The surface covered by this binder was mostly helical: a small nonpolar patch, with acidic side chains toward one end and basic ones toward the other. It belonged to the short form salivary protein D7R5 of Anopheles gambiae.

Here is the target's sequence: VSDCVRHVSESARNTVCDVRQYRVTKGVEADRYVQCFMTALGFADESGSIQRSNVLTALDAVETHDGVYTDAVDVCLSKAKKLPGTERSGSFFSCMLRTESAQNFRDAVELQELRVASKWPEGERFDRSKVQLMMRELNSQLRC

And here is the 63-residue minibinder at the start: PTREEVEAFRRWVRRMLRQFPLRFKLAIEDGDDEELEETERDFPAFLPEARRQARQLLREARQ

All the structures were computed, and every effect on binding was judged from a prediction model's assessment of the interface, with nothing measured.

Along the binder's first helix, R18 and Q19 met the target's D71, while Q19, L22 and R23 gathered around its V75. Further on, binder K25, L26, E29 and D30 engaged target R98. From the second helix, E35 and E38 formed salt bridges with target K82. This design was the initial reference, meaning the best so far, on which each trial was built.

The first trial, Q19K+L26F+D33L, gave a poorer predicted binder. Binder Q19 had rested against target D71 and V75, and L26 against R98, while D33 had no lasting partner. The variant could not be placed reliably, so there were no new contacts to explain the loss.

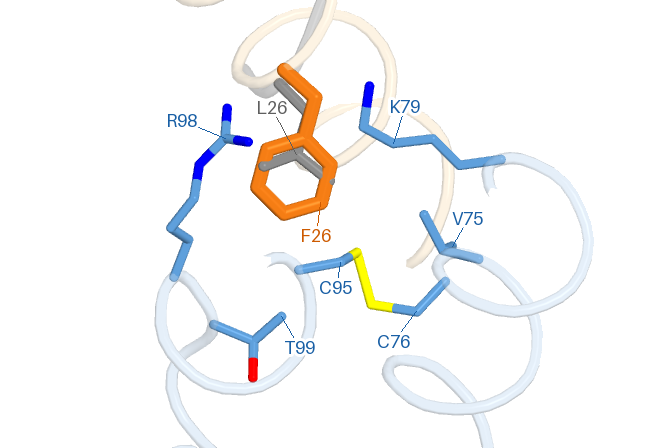
L26F near target V75, C95, R98 and T99, with the old side chain gray, the new one orange and target residues blue. The close-ups each come from a single predicted structure, whose polar contacts are dashed; the text follows the consensus of the predictions, so the two can differ.

With Q19K+E35D, predicted affinity was about the same. The lysine kept glutamine's packing against target D71 and V75 and added a salt bridge to D74. The shorter acid at binder position 35 paired with target K79 as well as K82. Exposed charge pairs often barely repay the cost of shedding water, which may have applied here. The reference stayed.

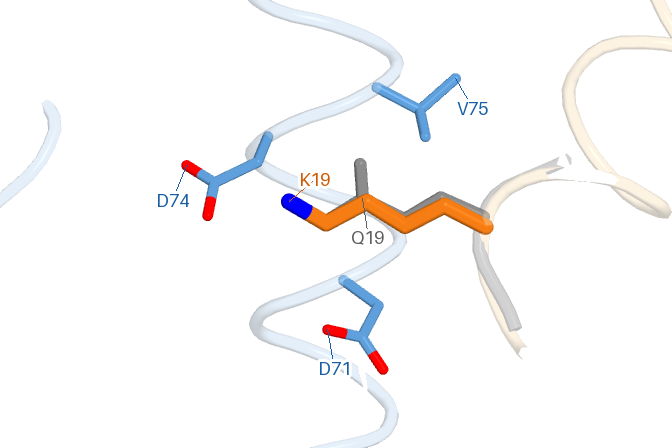
Q19K beside target D71, D74 and V75.

Q19K+L26F was predicted to bind worse. No dependable arrangement replaced the old contacts with target D71, V75 and R98. So the first trial's loss had not required D33L. Suspicion fell on phenylalanine in this background, although it had not been tried alone.

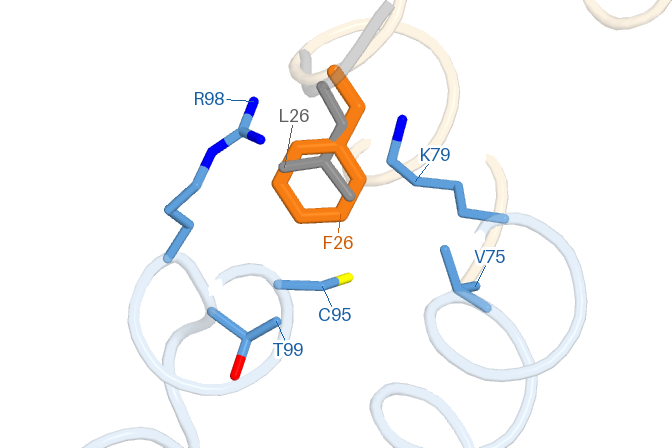
L26F with target V75, K79, C95, R98 and T99.

Under T2S+L26F+D30E, the modelled interface deteriorated sharply. Binder T2, in a loop, had no regular contact, but D30 had bridged target K79 and R98. Glutamate kept that charge on a longer arm, perhaps awkwardly next to the new ring, but the binder's position was too uncertain to tell.

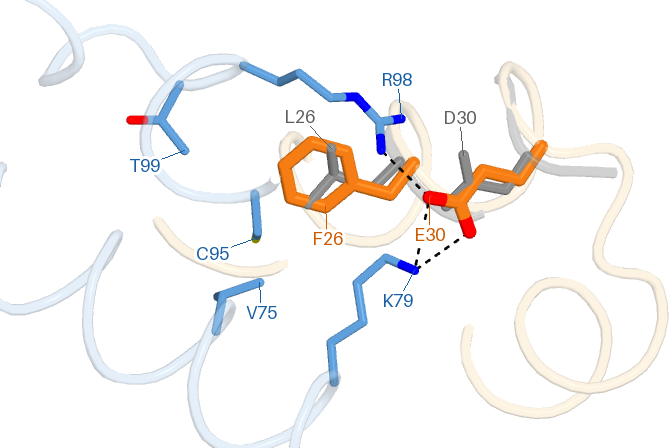
L26F+D30E near target V75, K79 and R98.

D30T+E38W made a much poorer predicted binder, with no trustworthy placement. Both changes removed acids facing the target's basic end, where binder D30 had paired with K79 and R98, and E38 with K82. Lost charge complementarity was a plausible cause, though the blame could not be divided.

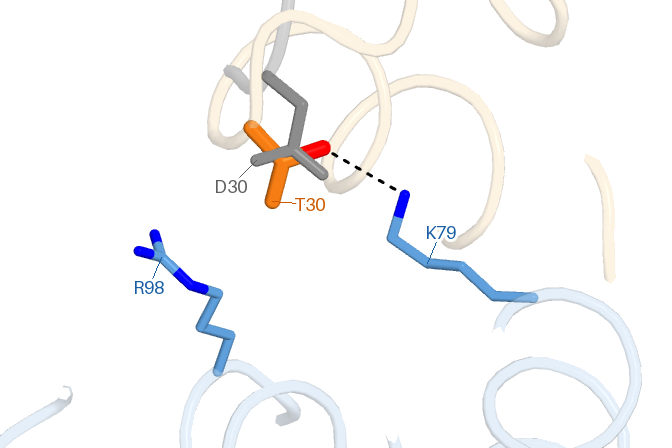
D30T beside target K79 and R98.

Next came R15S+P21A+L26F, and predicted affinity was higher. Where leucine had touched only target R98, phenylalanine spread across V75, C95, R98 and T99. Serine formed a hydrogen bond to target D71, which arginine had merely grazed. Binder position 21 made no consistent contact, but replacing proline probably steadied the first helix. Either companion change might explain why the ring was now accommodated. This became the reference.

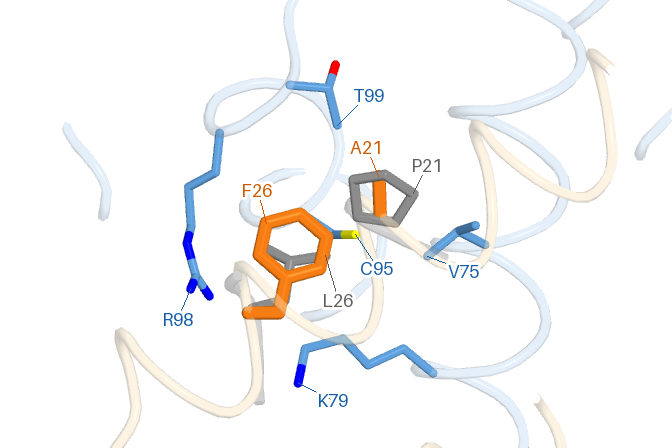
L26F+P21A with target V75, C95, R98 and T99.

Q19K+K25R+E60Q was predicted to boost binding, and all three changes were carried forward. The contacts did not show why. Binder K19 still lay against target D71 and V75, without glutamine's hydrogen bond, and R25 held the backbone of target R98 as lysine had. Position 60 stayed out of the interface, and binder L22 actually lost its packing against target A72 and T99.

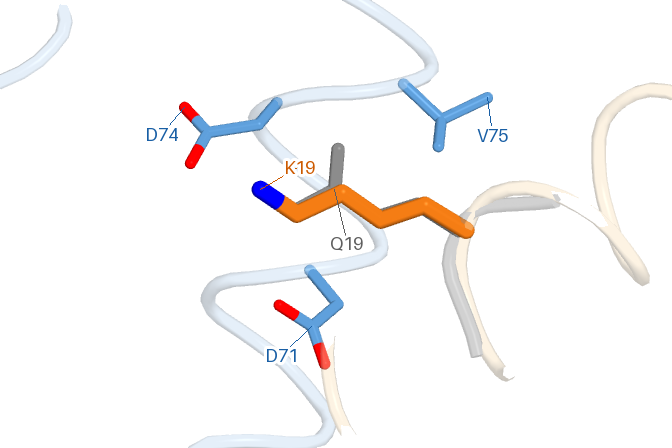
Q19K among target D71, D74 and V75.

With E34A+P48V, the modelled interface improved, giving a new reference. Both positions were in the second helix, and neither engaged the target before or after, though binder L22 regained target T99. Any benefit was presumably indirect, perhaps from a more regular helix without the proline.

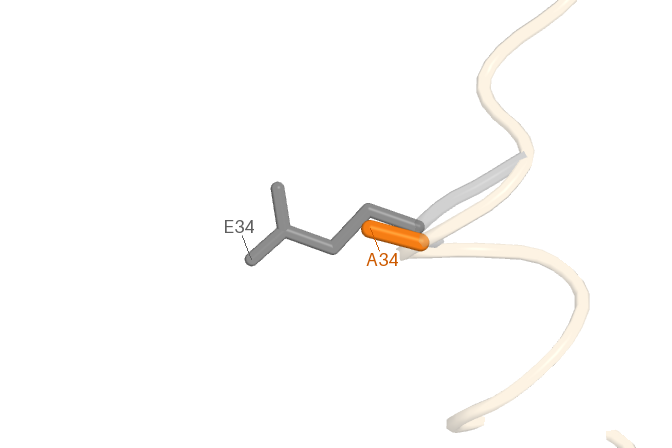
E34A, with no target residue close enough to draw.

R18Q+F26I was predicted to bind far worse. Binder R18 had packed against target V68 and D71 and formed a salt bridge with the latter, whereas neutral glutamine only brushed them. Isoleucine touched target K79 and R98, giving up the ring's reach to V75, C95 and T99. Either the lost charge or the lost coverage could have mattered.

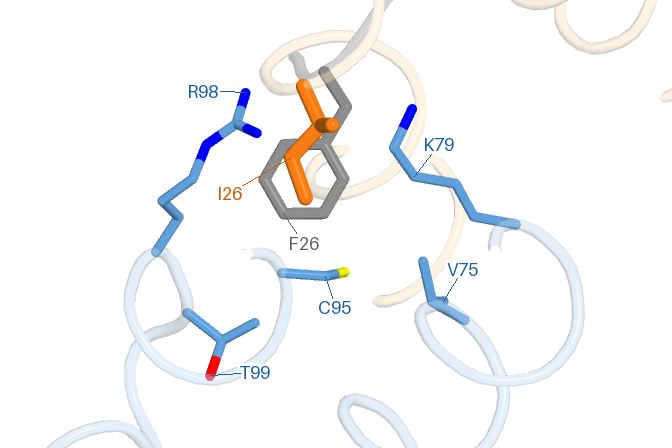
F26I near target V75, K79, C95, R98 and T99.

For L22M+F26Y, predicted affinity was lower. Methionine kept target V75 but traded T99 for D71 and A72. Tyrosine retained target V75 and R98 while losing C95 and T99. Its hydroxyl may have suited this largely nonpolar spot poorly, though the flexible methionine could also have contributed.

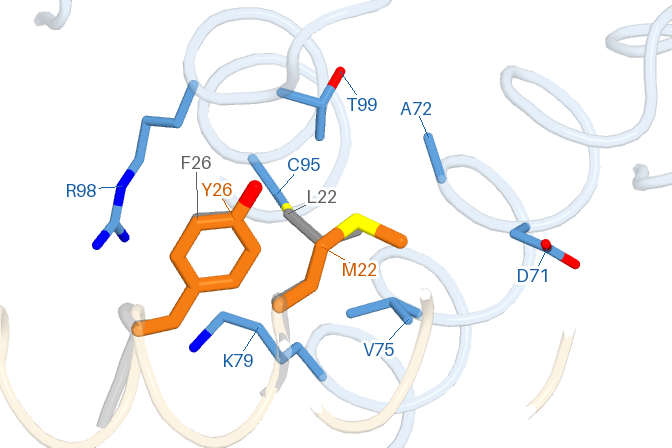
F26Y+L22M with target D71, A72, V75, C95, R98 and T99.

S15R+F26W was predicted to diminish binding greatly. It removed the serine that bonded to target D71 and enlarged the ring that lay between target V75 and R98. Tryptophan may have been too bulky, but without a credible model of the complex its effect could not be separated from arginine's.

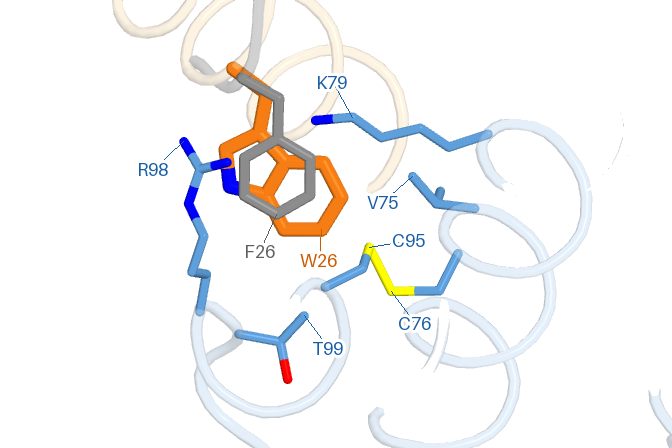
F26W beside target V75, C76, C95 and R98.

K19Q+F26L+Q53R yielded a poorer predicted binder. Glutamine recovered its hydrogen bond to target D71, and binder position 53 remained outside the interface. Leucine, however, reached only target R98, and leaving V75, C95 and T99 was the most visible cost.

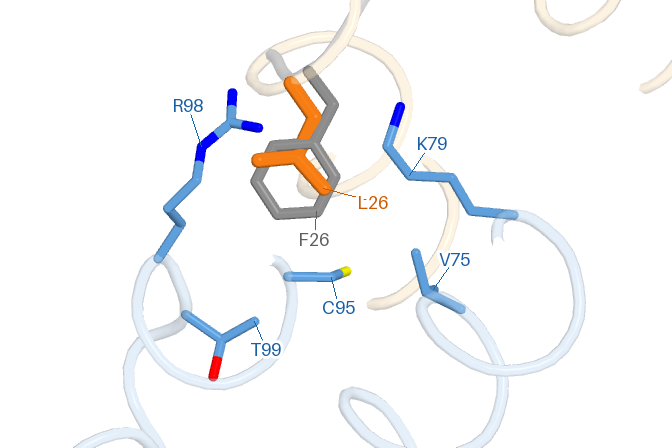
F26L near target V75, C95, R98 and T99.

After L22V+R23Q+R25K, the modelled interface deteriorated severely, and the binder had no reliable placement. Its L22 and R23 had both leaned on target V75, while R25 had bonded to the backbone of R98. Shorter side chains may have uncovered the valine, and branching close to the backbone at position 22 may have weakened the helix.

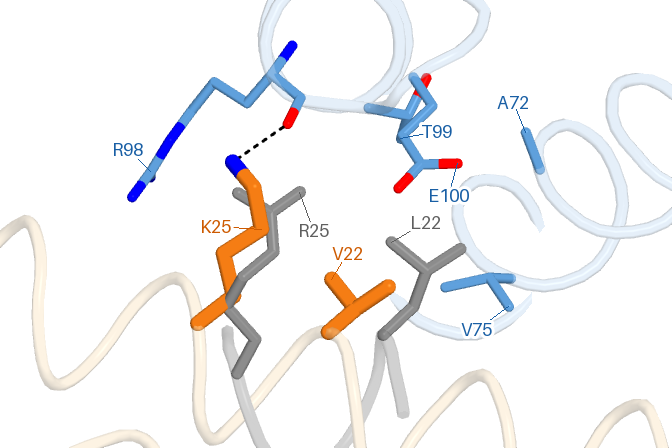
L22V+R25K with target A72, V75, R98, T99 and E100.

M16Q+P44G was predicted to bind slightly better and became the reference. Neither position, one in each helix, held onto the target in either form. Elsewhere, binder R18 gained a hydrogen bond to the backbone of target G67, so a subtle shift in the binder's seating may have accounted for the small gain.

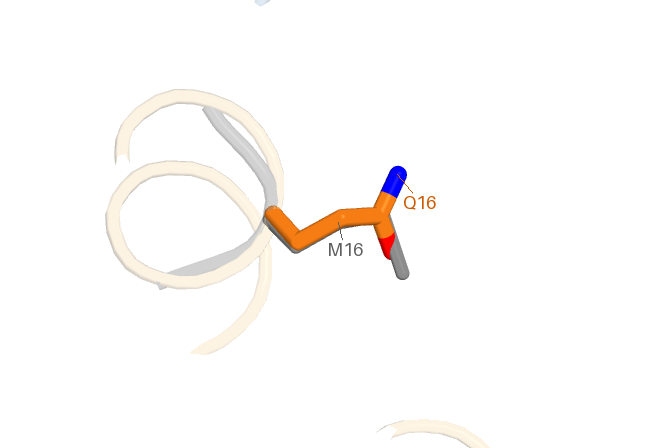
M16Q, with no target residue near enough to show.

K19Q+R25K+F26L left predicted affinity essentially unchanged, and was not kept. By now, binder K19 formed salt bridges with target D71 and D74, and R25 with E100. These disappeared, as did the ring's packing against target V75 and C95, while glutamine hydrogen-bonded to D71. The contacts did not explain so mild a result, which cautions us against calling any of these three residues indispensable.

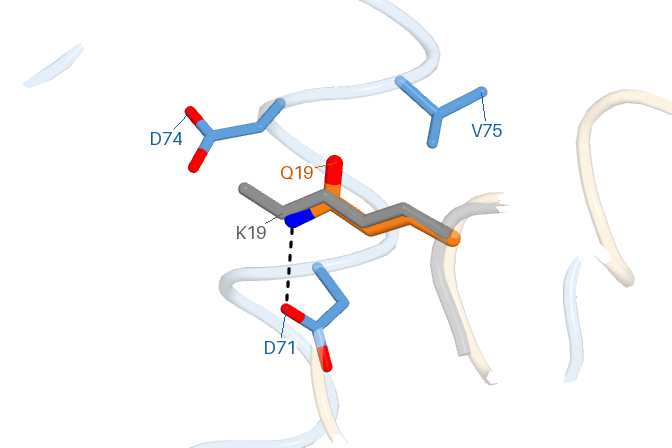
K19Q beside target D71, D74 and V75.

S15R+F26L was a poorer predicted binder. Arginine made a salt bridge with target D71, yet its binder neighbour R18 lost hold of G67 and V68, and leucine again touched only R98. The two arginines may have crowded each other around one aspartate.

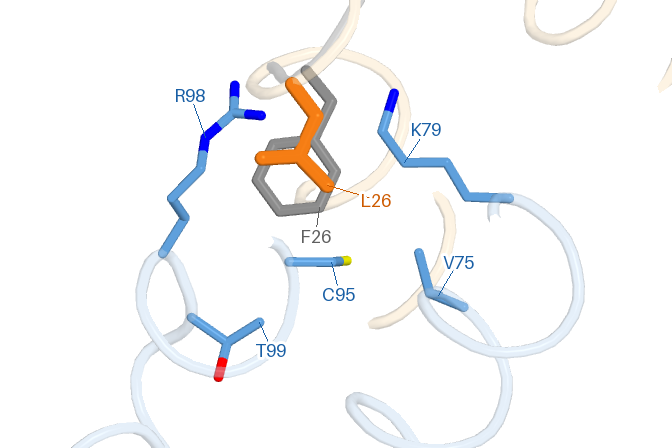
F26L with target V75, K79, C95, R98 and T99.

With S15R+A21S+A34E, predicted affinity fell. Arginine lay against target D71 without serine's hydrogen bond, and binder R18 again lost its bond to target G67. That fitted a preference for a small residue at position 15. Still, positions 21 and 34, though out of contact, each gave up a helix-favoring alanine.

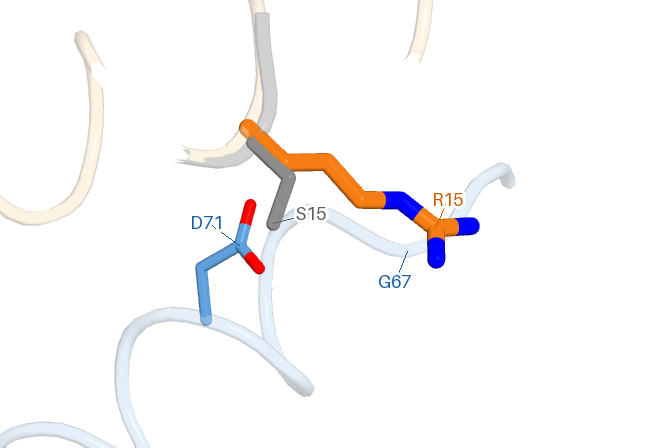
S15R near target G67 and D71.

R18L+K19N was predicted to bind much worse. Leucine kept only packing against target D71, and asparagine only against V75. The salt bridges to target D71 and D74 vanished, along with the contacts to G67 and V68 and binder R25's pairing with E100. The target's acidic end had lost its positive partners, a likely reason for the drop.

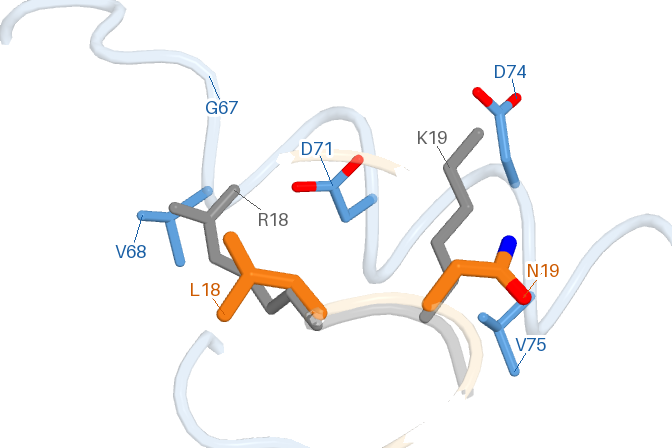
K19N+R18L among target G67, V68, D71, D74 and V75.

For S15R+K19M+L57M, predicted affinity was far lower. Methionine at position 19 touched target D71, D74 and V75 but offered the acids neither a charge nor a good hydrogen bond. Serine's bond to D71 went too, binder R18 lost target G67 and V68, and L22 lost A72. Position 57 had no stable contact either way, so the trouble probably centred on D71 and its surroundings.

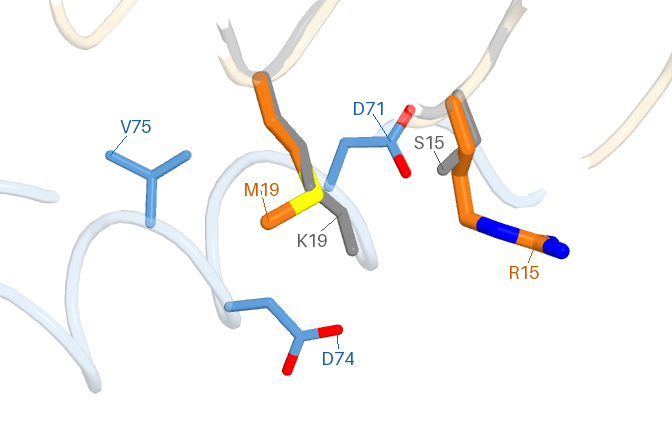
K19M+S15R beside target D71, D74 and V75.

The best design overall was therefore the reference reached with M16Q+P44G, which also carried R15S+P21A+L26F, Q19K+K25R+E60Q and E34A+P48V. It was a far better predicted binder than the start, and its interface was modelled with confidence.

Here is its sequence: PTREEVEAFRRWVRSQLRKFALRFRFAIEDGDDAELEETERDFGAFLVEARRQARQLLRQARQ

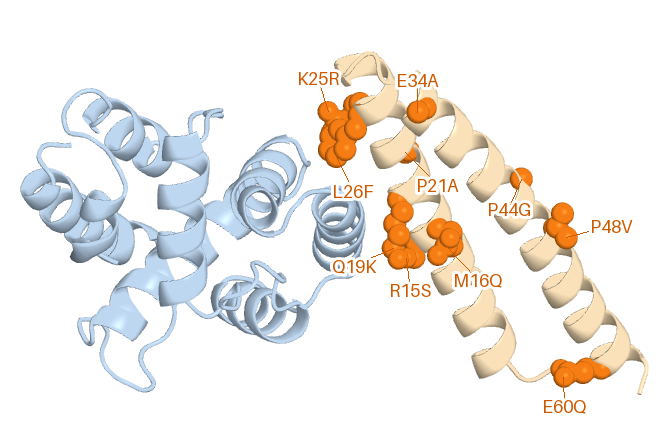
The final complex, with the target pale blue, the binder pale orange and side chains that differ from the start as orange spheres.

So what did this target want? The predictions favored a helix that matched its acidic, nonpolar and basic regions in turn. Facing target D71 and D74, that meant a small hydrogen-bonding serine at binder position 15, arginine at 18 and lysine at 19, where glutamine was sometimes tolerated. Around target V75, it meant leucine at 22, the long arm of arginine at 23 and phenylalanine at 26, although the ring appeared in an improved design only alongside S15 and A21. Arginine at 25 reached the target's R98 backbone and E100, while acids at 29, 30, 35 and 38 answered K79, K82 and R98.

The predictions also favored designs with fewer prolines in their helices. They went against designs that returned arginine to 15, neutralized 18, removed the acids at 30 and 38, replaced leucine at 22, or put isoleucine, tyrosine or tryptophan at 26. Because the changes always came in groups, these preferences were firmer for the combinations than for any single residue.